# Shaping a minibinder for a LuxR-like domain

The starting design is a helical minibinder of 66 residues that rests its first and third helices against a largely hydrophobic patch on the target, a LuxR-like autoinducer-binding domain-containing transcription factor from Sulfitobacter sp. SK012. Nothing here has been made or tested in a laboratory: all structures and outcomes are computed.

Target sequence: MGSLPQVLDHVDRILKCTSISDVWALHAEQMSLYGFDRLLYLATSFREHGRWGENADVLVLSNYNKDIIDHYVGKGLHKKANMVPQEKSKPGAYSWREFLERQKRGEITDDEKELGELRTKWKIHAGYTIWFDEISERNNSVMGLGANRKLSQDRVDALWAQKGSEIFLLSIPE

Starting binder: MSEKERREMQLEAVAYFREKLEKYASKLTDDEIAKVKFYIAKIDAGDPRMYIYIKRAFKILSKYMN

Predicted starting complex, target first:
Amino acid sequence: MGSLPQVLDHVDRILKCTSISDVWALHAEQMSLYGFDRLLYLATSFREHGRWGENADVLVLSNYNKDIIDHYVGKGLHKKANMVPQEKSKPGAYSWREFLERQKRGEITDDEKELGELRTKWKIHAGYTIWFDEISERNNSVMGLGANRKLSQDRVDALWAQKGSEIFLLSIPE
Amino acid sequence: MSEKERREMQLEAVAYFREKLEKYASKLTDDEIAKVKFYIAKIDAGDPRMYIYIKRAFKILSKYMN
């Protein structure tokens, strides 16, 4: 890894931002340099009956095409299927490998099959998911880090083994 | 994240913040010094929230760094 000061220089740039839009743009740029150019951040202020609440607004930050966001979030698929289903009380960073293996074995729900078809349509073949530990139990937030279409899950997993700590540090909301 | 990678960042962070605290101590308030020392101790102890403490320590010190 070699260079915590370089990672902290990026943190300094983020700390100087005055809007969520500027924070997101810098983060998306940096994640793309690692190879994650398909980002989706979902957060809610309240979680009363599940991961995303019944009536809460969901904050969506994304650099995806509008059509995929309209399908995944707008039609509510995000409430029914995720590449890494939330485990209760288990924040962390998770490879998409388990989902992909379950898909090969046919061990996915109909909603998860729809998610897989959406991924295939938009050539989102590999990635990682970070479930964040929020200060309030009523908050729930997740970052989907979709890798460039040229990257396999094997390559993403190898990247994460080398750079995951710094990617995680950069991704934690403040 | 591998445990090895996490440990490497832990060690690097402790060294980094101890150096910066010493260098900029005269510019920090007593409260800021106490907070940075607390965060360094948490990082050094391997606290599960290490990454949060790294960001918090940096936020304090970065006000005095150019």

On the binder's first helix, Glu5, Met9, Glu12 and Tyr16 run from target Ala161 across to Leu4 and Leu8. On its third helix, Tyr51, Ile54 and Lys55 gather around target Leu169, while Phe58 and Lys59 reach target Leu15. Each design below is made from, and compared with, the best one so far, called the baseline.

## 1. Phe38Glu

Binder Phe38, on the second helix, has no steady contact with the target. The binder bearing Phe38Glu is predicted to engage the target about as tightly as the baseline does. Glutamate makes no steady contact either, which probably explains the indifference. The baseline keeps Phe38.

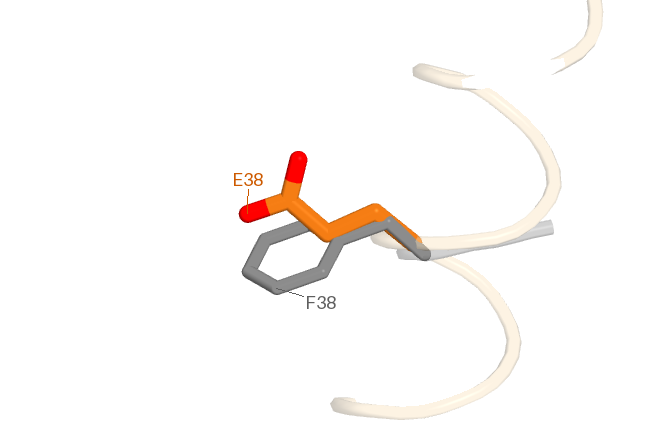
Phe38Glu, with the old side chain gray and the new one orange; target residues are blue in these close-ups, but none is near enough to appear here. Dashes in these pictures mark polar contacts in a single prediction; the text goes by what most predictions agree on, which may be fewer bonds.

## 2. Tyr16Met

Binder Tyr16 lies against target Pro5 and Leu8. The computed verdict on Tyr16Met is a setback, and tyrosine stays. The variant cannot be placed reliably on the target. A flexible methionine may be a poor substitute for a flat ring on this surface.

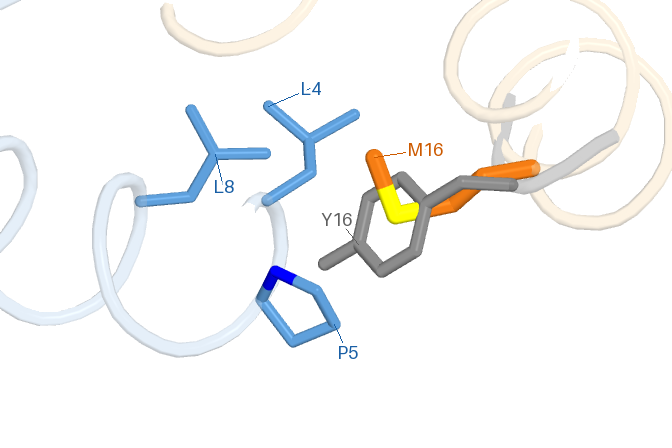
Tyr16Met beside target Leu4, Pro5 and Leu8.

## 3. Phe58His

Binder Phe58 nestles among target Leu8, Val11, Asp12 and Leu15. Phe58His seems to diminish predicted affinity and is dropped. No dependable binding arrangement emerges. Histidine is aromatic too, but its smaller, more polar ring plausibly suits these mostly nonpolar neighbors less well.

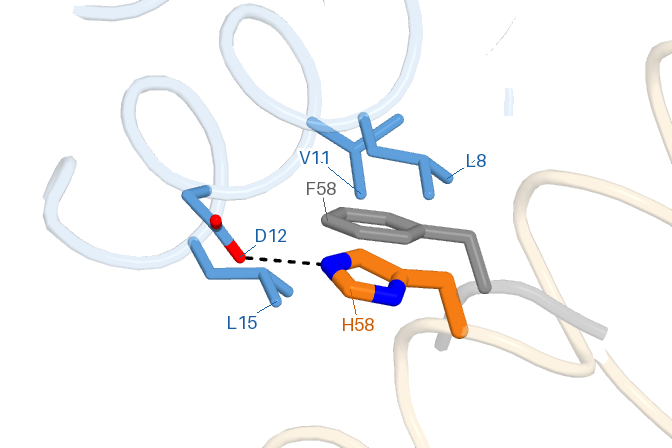
Phe58His with target Leu8, Val11, Asp12 and Leu15.

## 4. Ile52Asn

Binder Ile52, on the third helix, only grazes target Ile172 and Glu174. With Ile52Asn, the binder is predicted to engage the target more tightly, and this design becomes the baseline. Asn52 rests against Ile172 and hydrogen-bonds to Glu174. The likely advantage is that an amide can donate a hydrogen bond to a nearby acid, which isoleucine cannot.

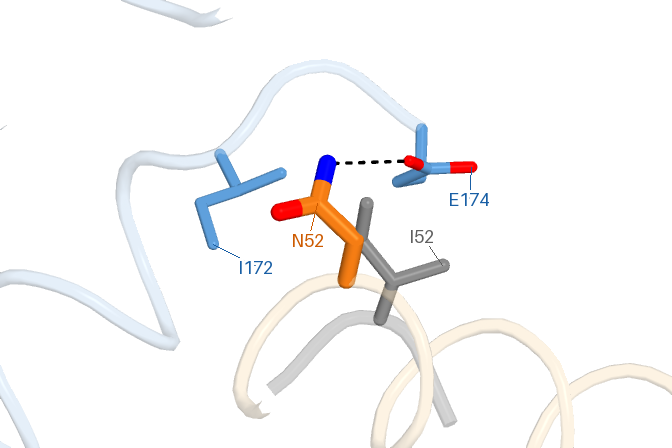
Ile52Asn near target Ile172 and Glu174.

## 5. Ala13Thr and Tyr16Phe

Binder Ala13 brushes target Leu4, and Tyr16 covers target Pro5 and Leu8. In summary, the pair is a large predicted setback and is discarded. The model finds no convincing placement. Threonine adds a branched side chain that helices tend to disfavor, while phenylalanine removes a hydroxyl; either change could be responsible.

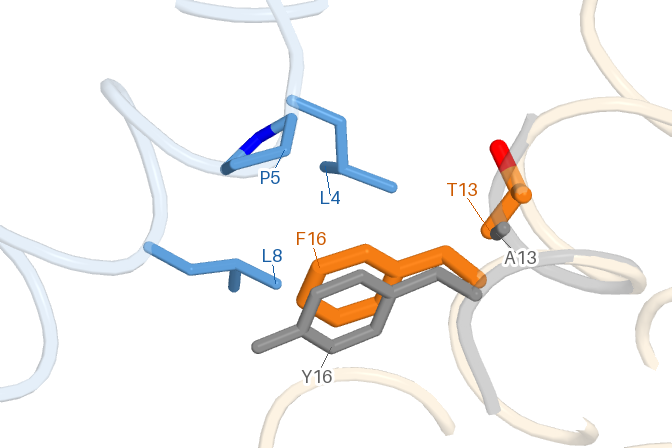
Tyr16Phe and Ala13Thr, laid onto the earlier design's pose, with target Leu4, Pro5 and Leu8.

## 6. Arg49Glu and Phe58Ala

Binder Arg49, in a loop, forms a salt bridge with target Asp133, and Phe58 sits among target Leu8, Val11, Asp12 and Leu15. Together, the mutations seem to diminish computed affinity sharply, so neither is kept. How the variant docks is uncertain. One change puts like charges together and the other strips away a hydrophobic ring, and this design cannot separate their costs.

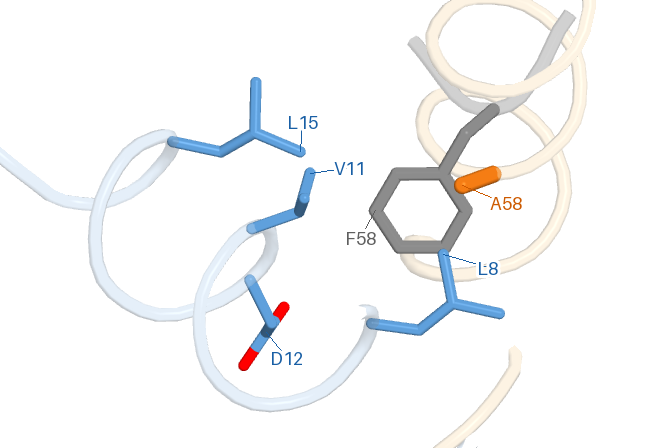
Phe58Ala amid target Leu8, Val11, Asp12 and Leu15.

## 7. Glu5Asn

In the current baseline, binder Glu5 lies along target Lys163, Gly164 and Ser165 and hydrogen-bonds to their backbone. The binder bearing Glu5Asn is predicted to engage the target far more tightly, making it the new baseline.

Asn5 bonds to the backbone of target Gln162, Gly164 and Ser165, and to the Ser165 side chain. Binder Arg6 also gains a backbone hydrogen bond to Ser165, although binder Met1 and Arg49 lose some packing. A short, neutral amide can both donate and accept hydrogen bonds, which probably matches this stretch of backbone better than a longer acid does.

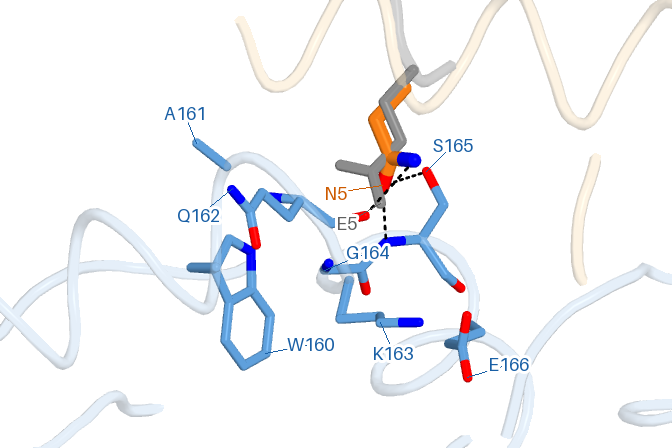
Glu5Asn along target Trp160 through Glu166.

## 8. Tyr51Ser and Lys59Phe

Binder Tyr51 hydrogen-bonds to target Ser165 and leans on Phe168, Leu169 and Ile172; binder Lys59 touches target Leu15. The pair amounts to a major computed setback and is not adopted. No trustworthy pose is found. Serine retains a hydroxyl but lacks tyrosine's reach and packing surface, though the bulky Phe59 could also contribute.

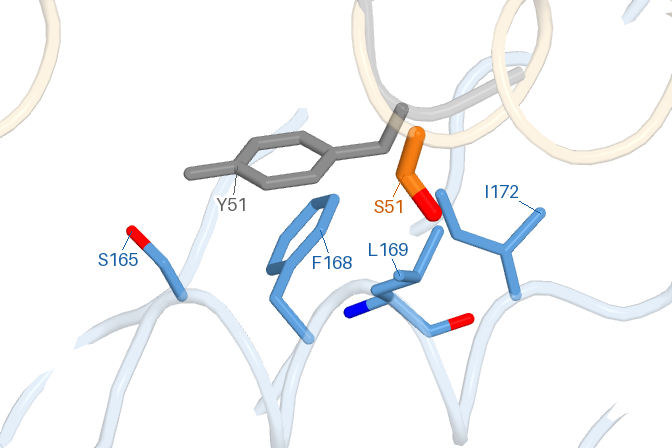
Tyr51Ser, superimposed on the earlier design's pose, with target Ser165, Phe168, Leu169 and Ile172.

## 9. Met9Phe and Lys59Ile

Binder Met9 contacts target Ser165, Glu166 and Leu169, while Lys59 rests on target Leu15. These mutations seem to enhance predicted affinity, and both enter the baseline.

Phe9 retains methionine's partners and adds target Leu4, and Ile59 stays on Leu15. Elsewhere, binder Ser2 gains a hydrogen bond to the backbone of target Ala161, while Arg6 loses its bond. A broad ring spanning two target helices and a nonpolar partner for leucine are both reasonable explanations, but neither is tested alone.

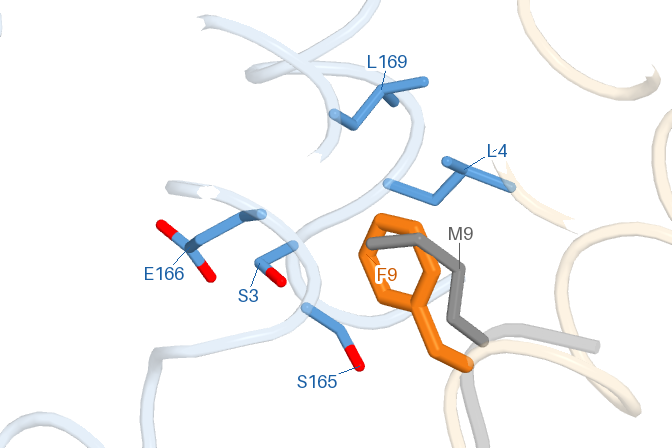
Met9Phe with target Ser3, Leu4, Ser165, Glu166 and Leu169.

## 10. Met1Phe and Ala15Tyr

Binder Met1 touches target Gly164, whereas binder Ala15 has no steady partner. Bearing both mutations, the binder is expected to engage the target far less tightly, and the baseline stands. Phe1 now lies against target Ala93, Trp160 and Phe168, and Tyr15 makes no lasting contact. These contacts do not explain the loss, a reminder that added hydrophobic packing guarantees nothing.

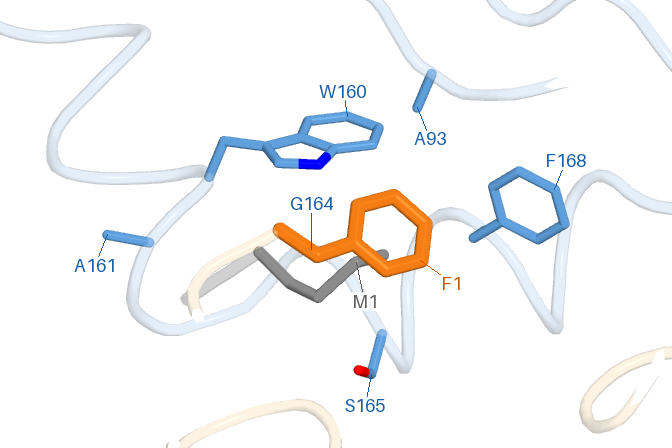
Met1Phe among target Ala93, Trp160, Gly164 and Phe168.

## 11. Glu19Gly and Tyr51Arg

Binder Glu19 makes no steady target contact, while Tyr51 bonds to target Ser165 and packs against Phe168 and Leu169. The computed result is a severe setback, so both mutations are left behind. The variant has no well-defined position on the target. Arginine brings charge to a largely nonpolar spot, and glycine may loosen the first helix; the effects cannot be disentangled.

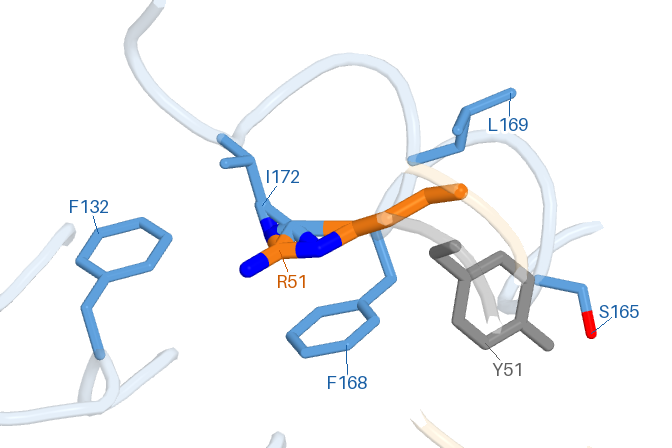
Tyr51Arg with target Phe132, Ser165, Phe168, Leu169 and Ile172.

## 12. Lys55Ile

Binder Lys55 lies against target Val11 and Leu169 and hydrogen-bonds to the backbone of Leu169 and Ile172. Lys55Ile seems to diminish modelled affinity greatly and is rejected. Ile55 touches target Leu169 and Glu174, but the hydrogen bonds are gone, as is the one from binder Ser2 to target Ala161. Lysine apparently does two jobs: its carbon chain packs, and its amino group serves backbone carbonyls where the target helix ends.

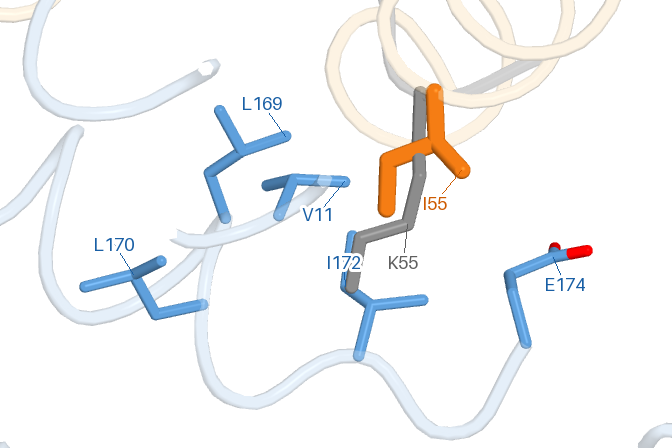
Lys55Ile beside target Val11, Leu169, Leu170, Ile172 and Glu174.

## 13. Asn5Gln and Tyr16Asp

Binder Asn5 hydrogen-bonds to target Gln162 and Ser165, and Tyr16 currently covers target Leu4 and Leu8. This double mutant is predicted to engage the target much less tightly and goes no further. Gln5 keeps a bond only to the Ser165 backbone, Asp16 scarcely reaches Leu8, and binder Ser2 lets go of target Ala161. An overlong amide and a charge facing leucines could each do harm.

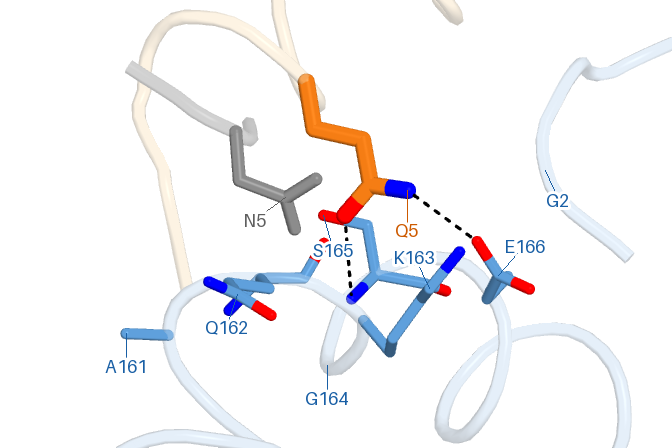
Asn5Gln near target Gly2 and Ala161 through Glu166.

## 14. Phe9Ile

Binder Phe9 spans target Leu4, Ser165, Glu166 and Leu169. The prediction for Phe9Ile is a large setback, and phenylalanine remains. Ile9 reaches only Ser165, and binder Ser2 and Asn5 lose hydrogen bonds to the target backbone. Hydrophobicity alone appears insufficient: methionine and phenylalanine both extend to Leu169, whereas the shorter, branched isoleucine does not.

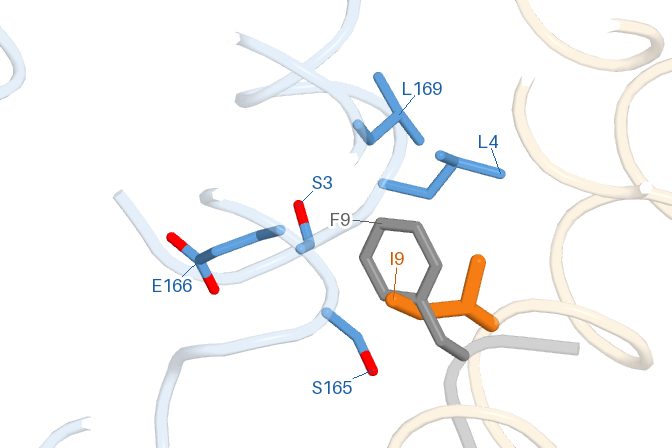
Phe9Ile with target Ser3, Leu4, Ser165, Glu166 and Leu169.

## 15. Glu12Ala and Ser62Arg

Binder Glu12 contacts target Met1, Gly2 and Leu4, hydrogen-bonding to the Gly2 backbone. Binder Ser62 just skims target Asp12 and Leu15. The two mutations seem to enhance computed affinity, and both are carried forward.

Ala12 touches only Leu4, while Arg62 forms a salt bridge with Asp12 and lies along Leu15. Arginine's charged tip and long carbon chain suit that pair of neighbors, although removing the glutamate may also help.

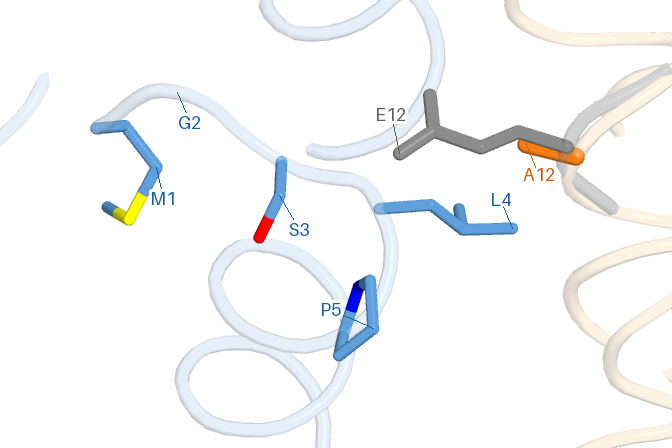
Glu12Ala beside target Met1, Gly2, Ser3, Leu4 and Pro5.

## 16. Arg49Ala

Binder Arg49 again touches target Asp133 and forms a salt bridge with it. The binder bearing Arg49Ala is predicted to engage the target about as tightly as the baseline, which is retained. Ala49 has no steady partner, and binder Ile59 slips off target Leu15. The salt bridge seems to be worth little, perhaps because water competes for charges at the interface's edge.

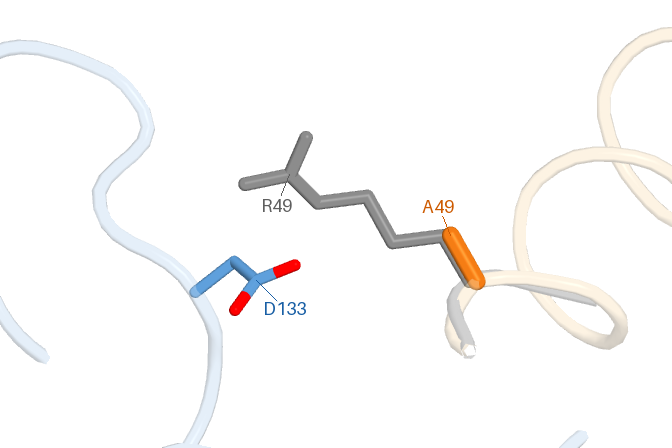
Arg49Ala opposite target Asp133.

## 17. Phe58Asp

Binder Phe58 still contacts target Leu8, Val11, Asp12 and Leu15. Phe58Asp is a predicted setback and is set aside. Asp58 touches only Leu8, and binder Ser2 loses its bonds to target Ala161. New packing by binder Met1, Tyr16 and Phe17 does not compensate. A short acid probably leaves the hydrophobic surface uncovered and may repel target Asp12.

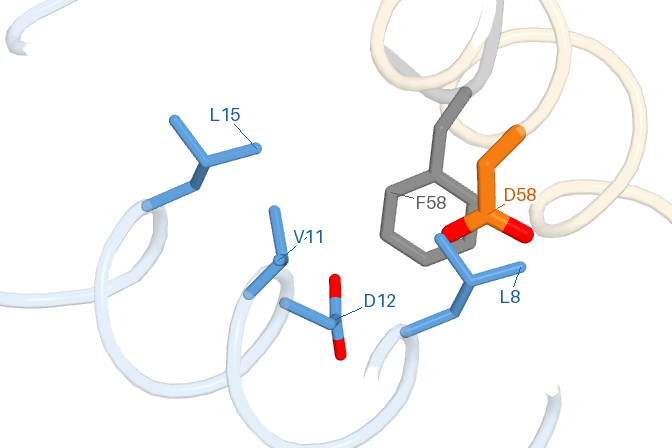
Phe58Asp with target Leu8, Val11, Asp12 and Leu15.

## 18. Phe58Met and Arg62Leu

Binder Phe58 covers target Leu8, Val11, Asp12 and Leu15, while Arg62 pairs with Asp12 and rests on Leu15. Changing both seems to diminish predicted affinity substantially, and the baseline holds. Met58 shifts to target Val7, Leu8 and Leu169, and Leu62 contacts Leu8, Val11 and Asp12. Neither touches Leu15, and the salt bridge disappears. Either loss might matter, even though both replacements are hydrophobic.

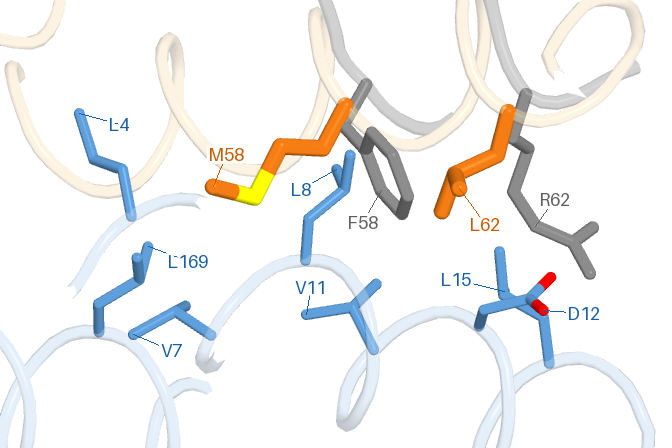
Phe58Met and Arg62Leu with target Leu4, Val7, Leu8, Val11, Asp12, Leu15 and Leu169.

## What this target wants from a binder

The best design overall is design 15, carrying Glu5Asn, Met9Phe, Glu12Ala, Ile52Asn, Lys59Ile and Ser62Arg. It is predicted to bind far better than the starting design, and its interface is modelled with confidence.

Final binder: MSEKNRREFQLAAVAYFREKLEKYASKLTDDEIAKVKFYIAKIDAGDPRMYNYIKRAFIILRKYMN

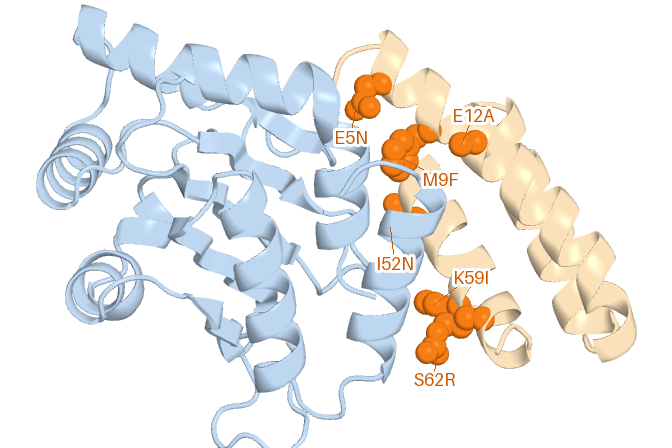
The final complex, with the target pale blue, the binder pale orange and the side chains that differ from the start shown as orange spheres.

The predictions favor aromatic side chains over the target's hydrophobic patch: binder Phe9 at target Leu4, Tyr16 at Pro5 and Leu8, Tyr51 at Phe168 and Leu169, and Phe58 at Leu8, Val11 and Leu15. Single mutations support positions 9, 16 and 58, while the case for Tyr51 rests on double mutants.

Around that patch, they favor polar groups with the right reach: a short amide at binder position 5 for the backbone near target Ser165, and lysine at 55 for the backbone of target Leu169 and Ile172. Asparagine is preferred to isoleucine at 52, although it makes no steady contact in the final model. Ala12, Ile59 and Arg62, which bridges to target Asp12, each arrive as half of a favorable pair, so their individual value is less certain. Binder positions 38 and 49 tolerate the single changes tried.

The predictions argue against shrinking the interface aromatics, replacing them with polar or charged residues, or trading the hydrogen bonds of Lys55 for a purely nonpolar side chain.